Fitting a minibinder to a cyanobacterial CheW domain

How does a small helical protein cover a surface where greasy side chains sit among charged and polar ones? That is the problem posed by this site on a CheW domain protein from Cyanobacteriota. Burying hydrocarbon generally pays, but polar groups stripped of water need new partners.

The target sequence: MTHANYNRRFRSKKQVTVRIAPKKIVSFELGKIYYAVPIERVERIVKNFNVYGLLPNGNSLLRHQEELITIINLSKIFPRSPSIAECKYLIICTLNKSDRLGIPLPDMPKILEITEESFCEIPELYRQQQLPPVIEKLIRAPDGSEVFYLNFDLFSEM

The starting binder, 84 residues long: MSEEEAKKDEEAKEIIEEILYDNSKLLIPYIMQRLGLDYDKAEKLFNRLVKKAIKIAAESGKLQEYGKNPEKLLKLFFKLIEQQ

Predicted starting complex, target first:
């Protein structure tokens, strides 16, 4: 049995001054599966929100502080997603300059710092299978859990 | 079956297991997402499907073929996941 995969080559003292900056993500759980979006997309997190509209595509509409926000119907994308009535939190995300998108959650999301080596690219063979296109990469979180990292630009097509 | 052929087949089974378990970092999350299973259930199914894939390869006489072609092996494995 070889253990070479766990040995990291430590750089000289001068090389330590160059470090890969960790990426901040907002992680959340839907149906016992963990997902994440980049923190740069998150405008704010709101507790206790009320839906007052339904769109033709099954998404919901919210008015918050004079803004119209589309709340994504997660059951169209992710297995075992909670209903919007079960959700107490809303992540309000910036889609573009004028548009906002809400991700409804049953529990408070977490902010995590993830290093580049924690990301795993999804090979083309897997993408040719029935994997939701919004899933961009996988993350192995520090606690050993698997987190599906989302391509937020693709949510606008819903 | 000769002793040499049986030895090659046993080696191929080991290679197939290695390929599938090396891919478990992607296959288990794929099972989770495709079938809506938590990690523990997806892992149990993964282990069961590894055995089923080897059985199918043996019964079809394709052990050495799958051992030499990881993409073909993975395509068989995806088919087994879809049949669940």
């Amino acid at each position: 049995m070889t253990h070479a995969n766990y040995n990291r080559r430590f750089r000289s003292k001068k090389q330590v001054t160059v470090r890969i900056a960790p990426k901040k993500i907002v992680s959340f759980e839907l149906g016992k599966i963990y997902y994440a979006v980049p923190i740069e997309r998150v405008e704010r997190i709101v507790k206790n929100f009320n839906v007052y509209g339904l769109l033709p595509n099954g998404n919901s509409l919210l008015r918050h502080q004079e803004e119209l926000i589309t709340i994504i119907n997660l059951s169209k994308i992710f297995p075992r997603s909670p209903s919007i009535a079960e959700c107490k939190y809303l992540i309000i995300c910036t889609l573009n300059k004028s548009d906002r998108l809400g991700i409804p959650l049953p529990d408070m999301p977490k902010i995590l710092e993830i290093t580049e080596e924690s990301f795993c690219e999804i090979p083309e063979l897997y993408r040719q299978q029935q994997l939701p296109p919004v899933i961009e990469k996988l993350i192995r979180a520090p606690d050993g859990s698997e987190v599906f990292y989302l391509n937020f630009d693709l949510f606008s097509e819903m | 079956m000769s002793e040499e052929e049986a030895k090659k087949d046993e080696e191929a089974k080991e290679i197939i297991e290695e390929i599938l378990y090396d891919n478990s970092k992607l296959l288990i999350p794929y099972i989770m997402q495709r079938l809506g299973l938590d990690y523990d259930k997806a892992e149990k199914l993964f282990n069961r499907l590894v055995k089923k894939a080897i059985k199918i390869a043996a019964e079809s006489g394709k052990l050495q073929e799958y051992g030499k072609n990881p993409e073909k092996l993975l395509k068989l494995f995806f088919k087994l996941i879809e049949q669940q």

Every structure and change in binding here is computed, and none has been confirmed by measurement. Each variant is made from the working design, the best so far, and replaces it only if predicted to be better. All mutations are in the binder.

Do Pro29Leu and Tyr30Trp, both in helix 1, leave binding intact? Yes, and they are predicted to improve it, so both enter the working design. The binder shifts: position 29 keeps target Phe148 but trades Leu138 and Glu146 for Pro79, while binder Trp30 hydrogen-bonds to the backbone of target Gln129. Replacing proline may also steady the helix, though neither mutation can be credited alone.

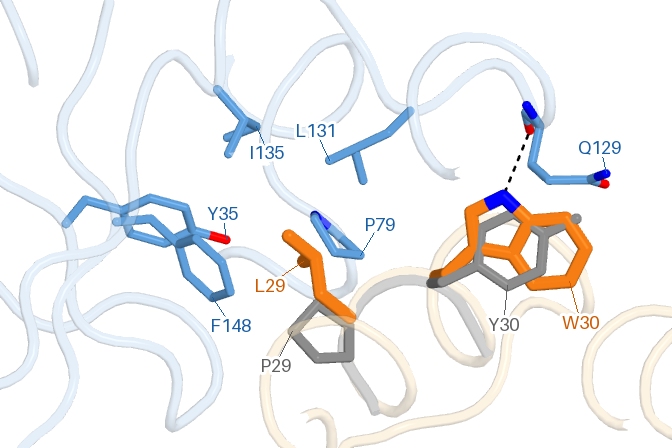
Pro29Leu and Tyr30Trp near target Pro79, Gln129 and Phe148, with the old binder laid onto the new pose, old side chains gray, new ones orange and target residues blue. Only one of the repeated predictions is pictured each time, with dashes for its possible hydrogen bonds; the text goes by what most predictions agree on, which may be fewer bonds.

Imagine adding Asp22Tyr in helix 1 and Gly36Ser in the following loop. How would affinity compare? It is predicted to be similar, so neither is kept. Tyr22 retains a backbone hydrogen bond to target Arg140 and adds further bonding and packing there, with no evident net gain. Ser36, like glycine, only grazes target Arg80.

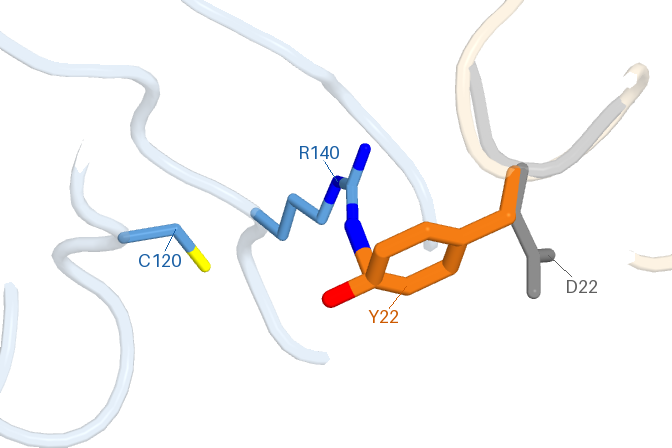
Asp22Tyr beside target Cys120 and Arg140.

Are Tyr39Asp in helix 2 and Phe78Tyr in helix 4 favourable or unfavourable? Strongly unfavourable, by prediction, and the variant cannot be placed reliably. Tyr39 normally rests on target Lys32 and Ile33, and Phe78 on target Leu125, Tyr126 and Gln129. Added polarity at either position could be responsible.

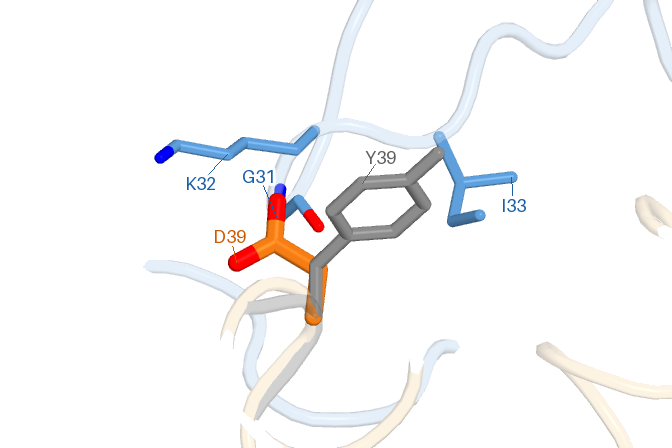
Tyr39Asp laid onto the earlier pose, near target Lys32 and Ile33.

Does binding survive Arg34Gln in helix 1 and Leu74Val in helix 4 unharmed? No, predicted binding weakens. Gln34 gives up arginine's glancing contact with target Gln129 and Gln130, and binder Trp30 loses its hydrogen bond. Val74 still reaches target Leu125 and adds Tyr126, but valine suits helices less well than leucine, which may contribute.

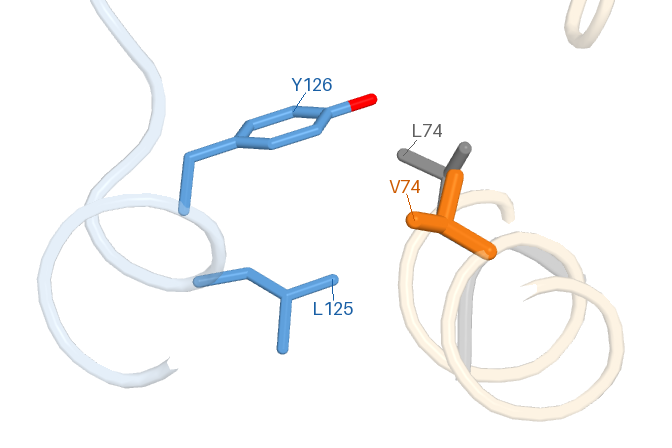
Leu74Val beside target Leu125 and Tyr126.

Suppose the binder carries Met32Ile in helix 1 and Phe78Trp in helix 4. What happens to affinity? It is predicted to fall sharply, with no trustworthy pose. Flexible Met32 lies against target Ile33, Pro79 and Arg80. Branched isoleucine may fit there poorly, or tryptophan may be too bulky beside target Leu125 and Tyr126.

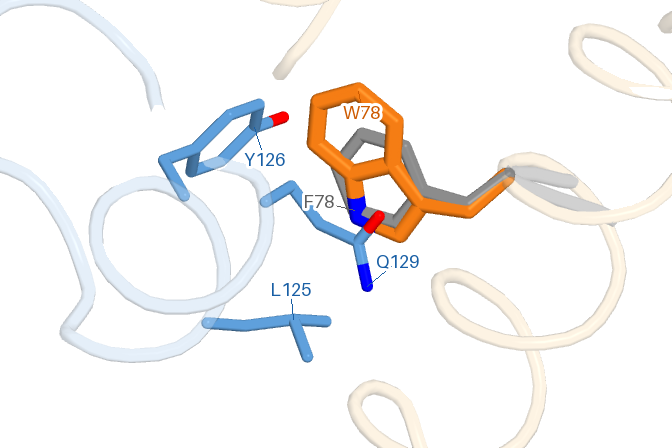
Phe78Trp laid onto the earlier pose, near target Leu125, Tyr126 and Gln129.

Do Lys41Glu in helix 2 and Glu82Lys in helix 4 help or hinder? They help predicted binding, and both join the working design. Neither original residue holds a lasting contact, but Lys82 now hydrogen-bonds to target Gln129. That bond may contribute, although Glu41, still without a target partner, could act through its charge.

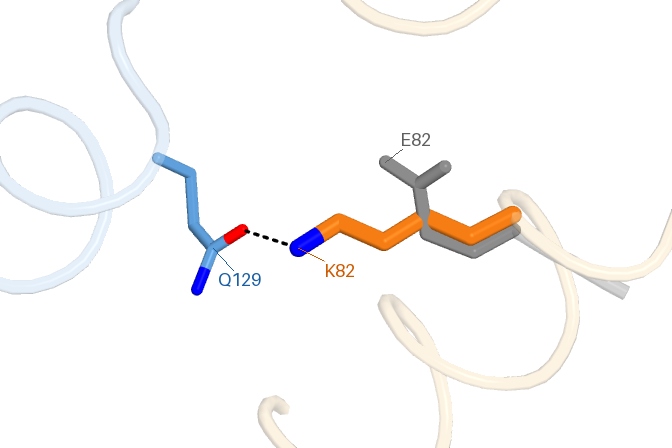
Glu82Lys beside target Gln129.

Do Leu26Phe in helix 1 and Leu74Gln in helix 4 preserve binding? No, modelled binding is far poorer. Phe26 keeps target Ile122, Tyr126 and Phe148 and adds Leu131 and Leu138, while Gln74 hydrogen-bonds to target Tyr126. However, binder Asp22 loses its salt bridge to target Arg140. Crowding by the ring, or burial of a polar amide, may outweigh the new contacts.

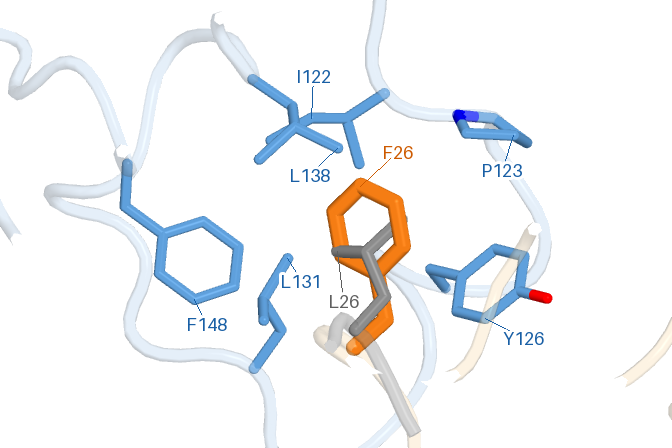
Leu26Phe among target Ile122, Tyr126, Leu131, Leu138 and Phe148.

Picture a variant differing only by Lys25Ala in helix 1 and Glu71Asp in helix 4. How does it compare? Computed affinity is roughly unchanged, and neither is kept. Ala25 stays against target Glu146 and exchanges Phe148 for Leu138, suggesting that lysine's length is dispensable. Either acid at position 71 merely brushes target Leu125.

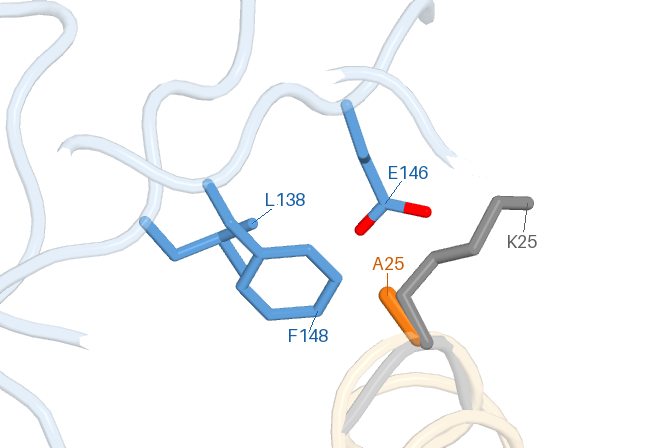
Lys25Ala near target Leu138, Glu146 and Phe148, with the old binder laid onto the new pose.

Is Lys25Ile in helix 1, paired with Tyr39Phe in helix 2, favourable or unfavourable? Neither, as the prediction is neutral. Ile25 touches target Leu138, Glu146 and Phe148. Phe39 covers target Lys32 and Ile33 as tyrosine does, so the hydroxyl appears unnecessary.

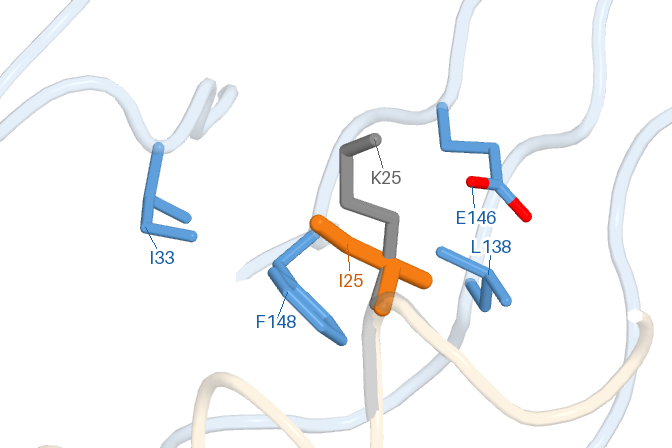
Lys25Ile near target Leu138, Glu146 and Phe148.

Does binding withstand Lys25Ala together with Tyr39Arg? Yes, it is predicted to be essentially untouched. Ala25 contacts only target Glu146, and Arg39 keeps target Lys32 while losing Ile33. Position 39 apparently does not need a ring either.

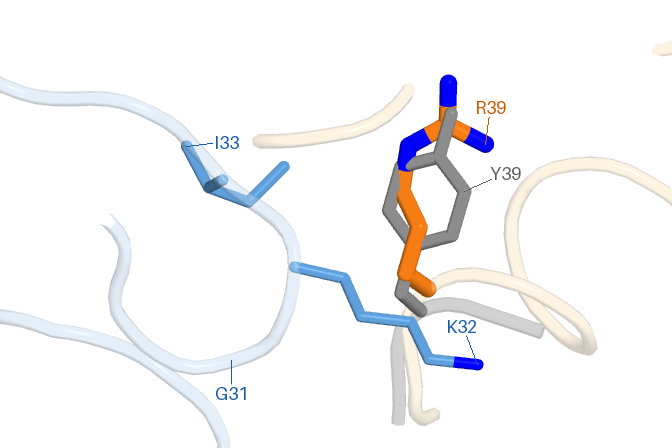
Tyr39Arg beside target Gly31, Lys32 and Ile33.

Imagine Trp30Thr and Gln33Met, both in helix 1. Would affinity be higher or lower? It is expected to stay comparable, so the working design stands. The hydrogen bonds from binder positions 30 and 82 to target Gln129 disappear, while Met33 keeps target Pro79 and Pro132 and adds Leu131. New hydrophobic packing may offset the losses.

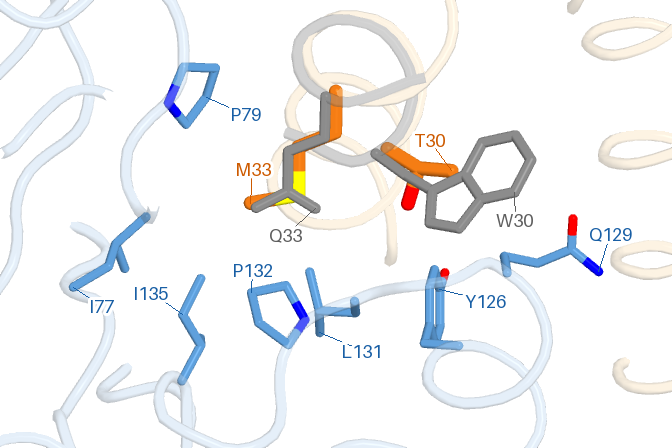
Trp30Thr and Gln33Met near target Pro79, Tyr126, Gln129, Leu131 and Pro132.

Do Trp30Arg in helix 1 and Tyr39Ile in helix 2 work for or against binding? Heavily against, in the prediction, and no dependable pose emerges. Arginine puts a charge where tryptophan meets target Gln129 and Leu131. Since position 39 tolerates other replacements, that charge is a plausible culprit, but isoleucine's branching could also disturb helix 2.

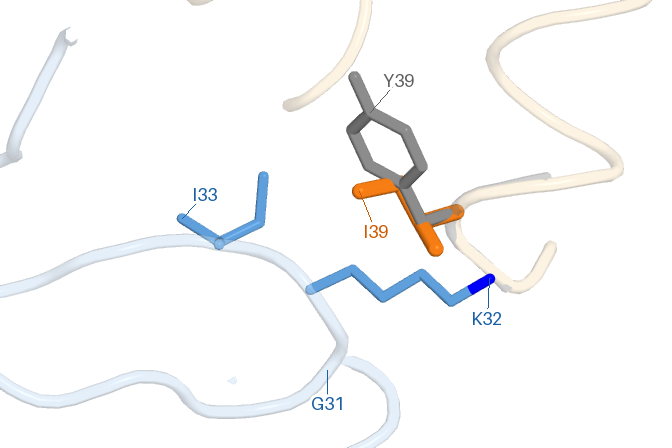
Tyr39Ile laid onto the earlier pose, near target Lys32 and Ile33.

Do Met32Gly in helix 1 and Lys75His in helix 4 leave binding intact? No, predicted binding suffers badly, despite new salt bridges to target Arg80. His75 still meets target Leu125, but Gly32 gives up methionine's packing against target Ile33, Pro79 and Arg80. The missing side chain and glycine's tendency to loosen helices are likely contributors.

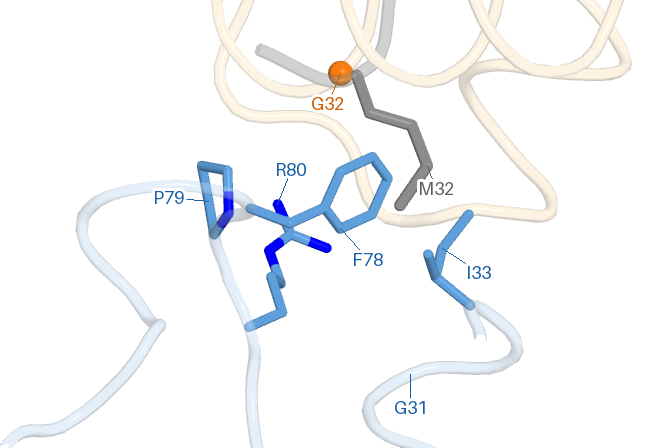
Met32Gly near target Ile33, Phe78, Pro79 and Arg80.

Consider Leu27Met in helix 1 with Lys75Ile in helix 4. How would affinity compare? It is modelled as about the same, and neither is kept. Met27 still lies on target Tyr126 and Ile75 on target Leu125, suggesting that different hydrocarbon surfaces can serve here.

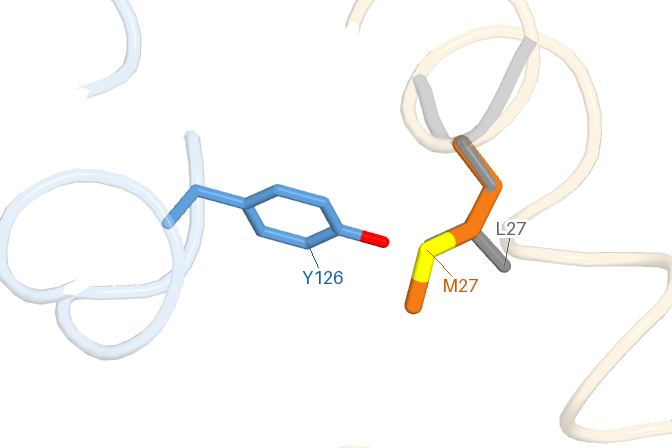
Leu27Met beside target Tyr126.

Are Lys25Arg in helix 1 and Phe78Tyr in helix 4 favourable or unfavourable? They are predicted to be very unfavourable, even though Arg25 gains a salt bridge to target Glu146. Tyr78 keeps phenylalanine's neighbours, but binder Leu74 leaves target Leu125 and binder Asp22 loses its salt bridge. Both variants containing Phe78Tyr fare badly, which casts suspicion on the hydroxyl without isolating it.

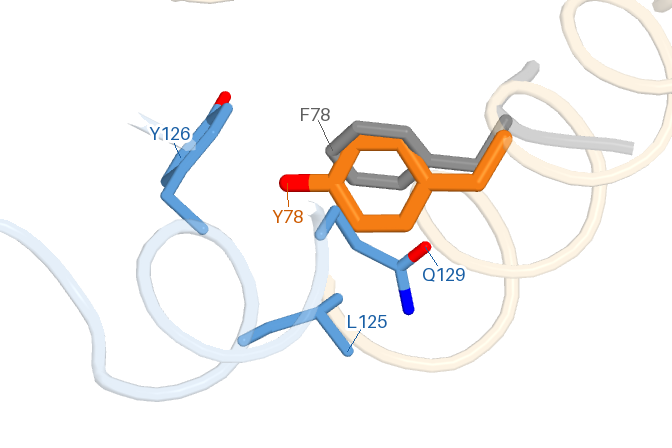
Phe78Tyr beside target Leu125, Tyr126 and Gln129.

Does binding hold up under Leu29Arg in helix 1 and Lys75Ser in helix 4? No, it is predicted to be much weaker, and the binder's placement is uncertain. Leu29 nestles among target Pro79, Ile135 and Phe148, where a charge is probably costly to bury. Serine may also be too short to reach target Leu125.

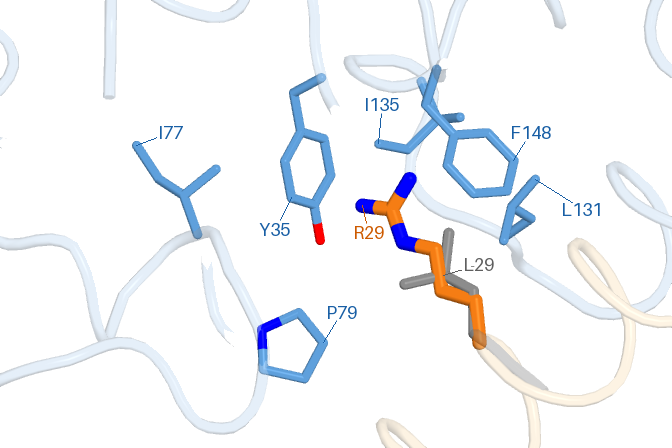
Leu29Arg laid onto the earlier pose, near target Pro79, Ile135 and Phe148.

The best design overall carries Pro29Leu, Tyr30Trp, Lys41Glu and Glu82Lys. It has a confidently modelled interface and is predicted to bind far better than the starting binder.

Its sequence: MSEEEAKKDEEAKEIIEEILYDNSKLLILWIMQRLGLDYDEAEKLFNRLVKKAIKIAAESGKLQEYGKNPEKLLKLFFKLIKQQ

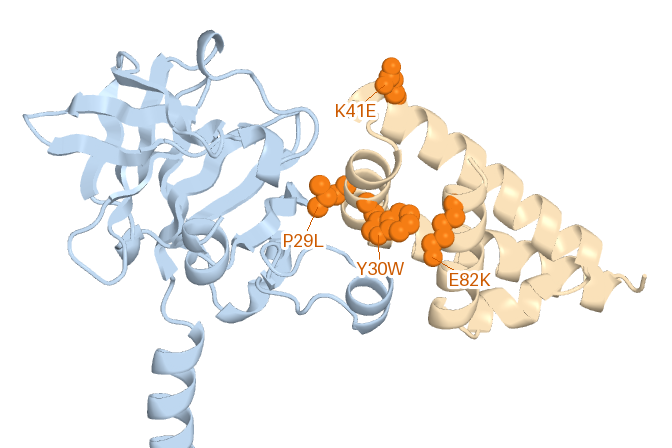
The final complex, with the target pale blue, the binder pale orange and side chains that differ from the start as orange spheres.

What, then, does this target want? The predictions favour a hydrophobic face on binder helix 1: Leu26 against target Ile122, Tyr126 and Phe148, Leu29 against target Pro79, Ile135 and Phe148, and a long, flexible Met32 against target Ile33, Pro79 and Arg80. From helix 4, they favour nonpolar Leu74 and Phe78 over the target helix bearing Leu125.

Polar contacts surround this core. Binder Trp30 and Lys82 hydrogen-bond to target Gln129, although threonine at position 30 serves comparably when paired with methionine at 33. Binder Asp22 and Asp40 form salt bridges with target Arg140 and Lys32, respectively. Binder positions 25, 27, 39 and 75 accept some variety.

Because the mutations come in pairs, the warnings remain inferences. The predictions favour avoiding arginine at binder positions 29 and 30, glycine or isoleucine at 32, a ring at 26, valine or glutamine at 74, and tyrosine or tryptophan at 78. They favour preserving the fit of the nonpolar core over collecting extra contacts.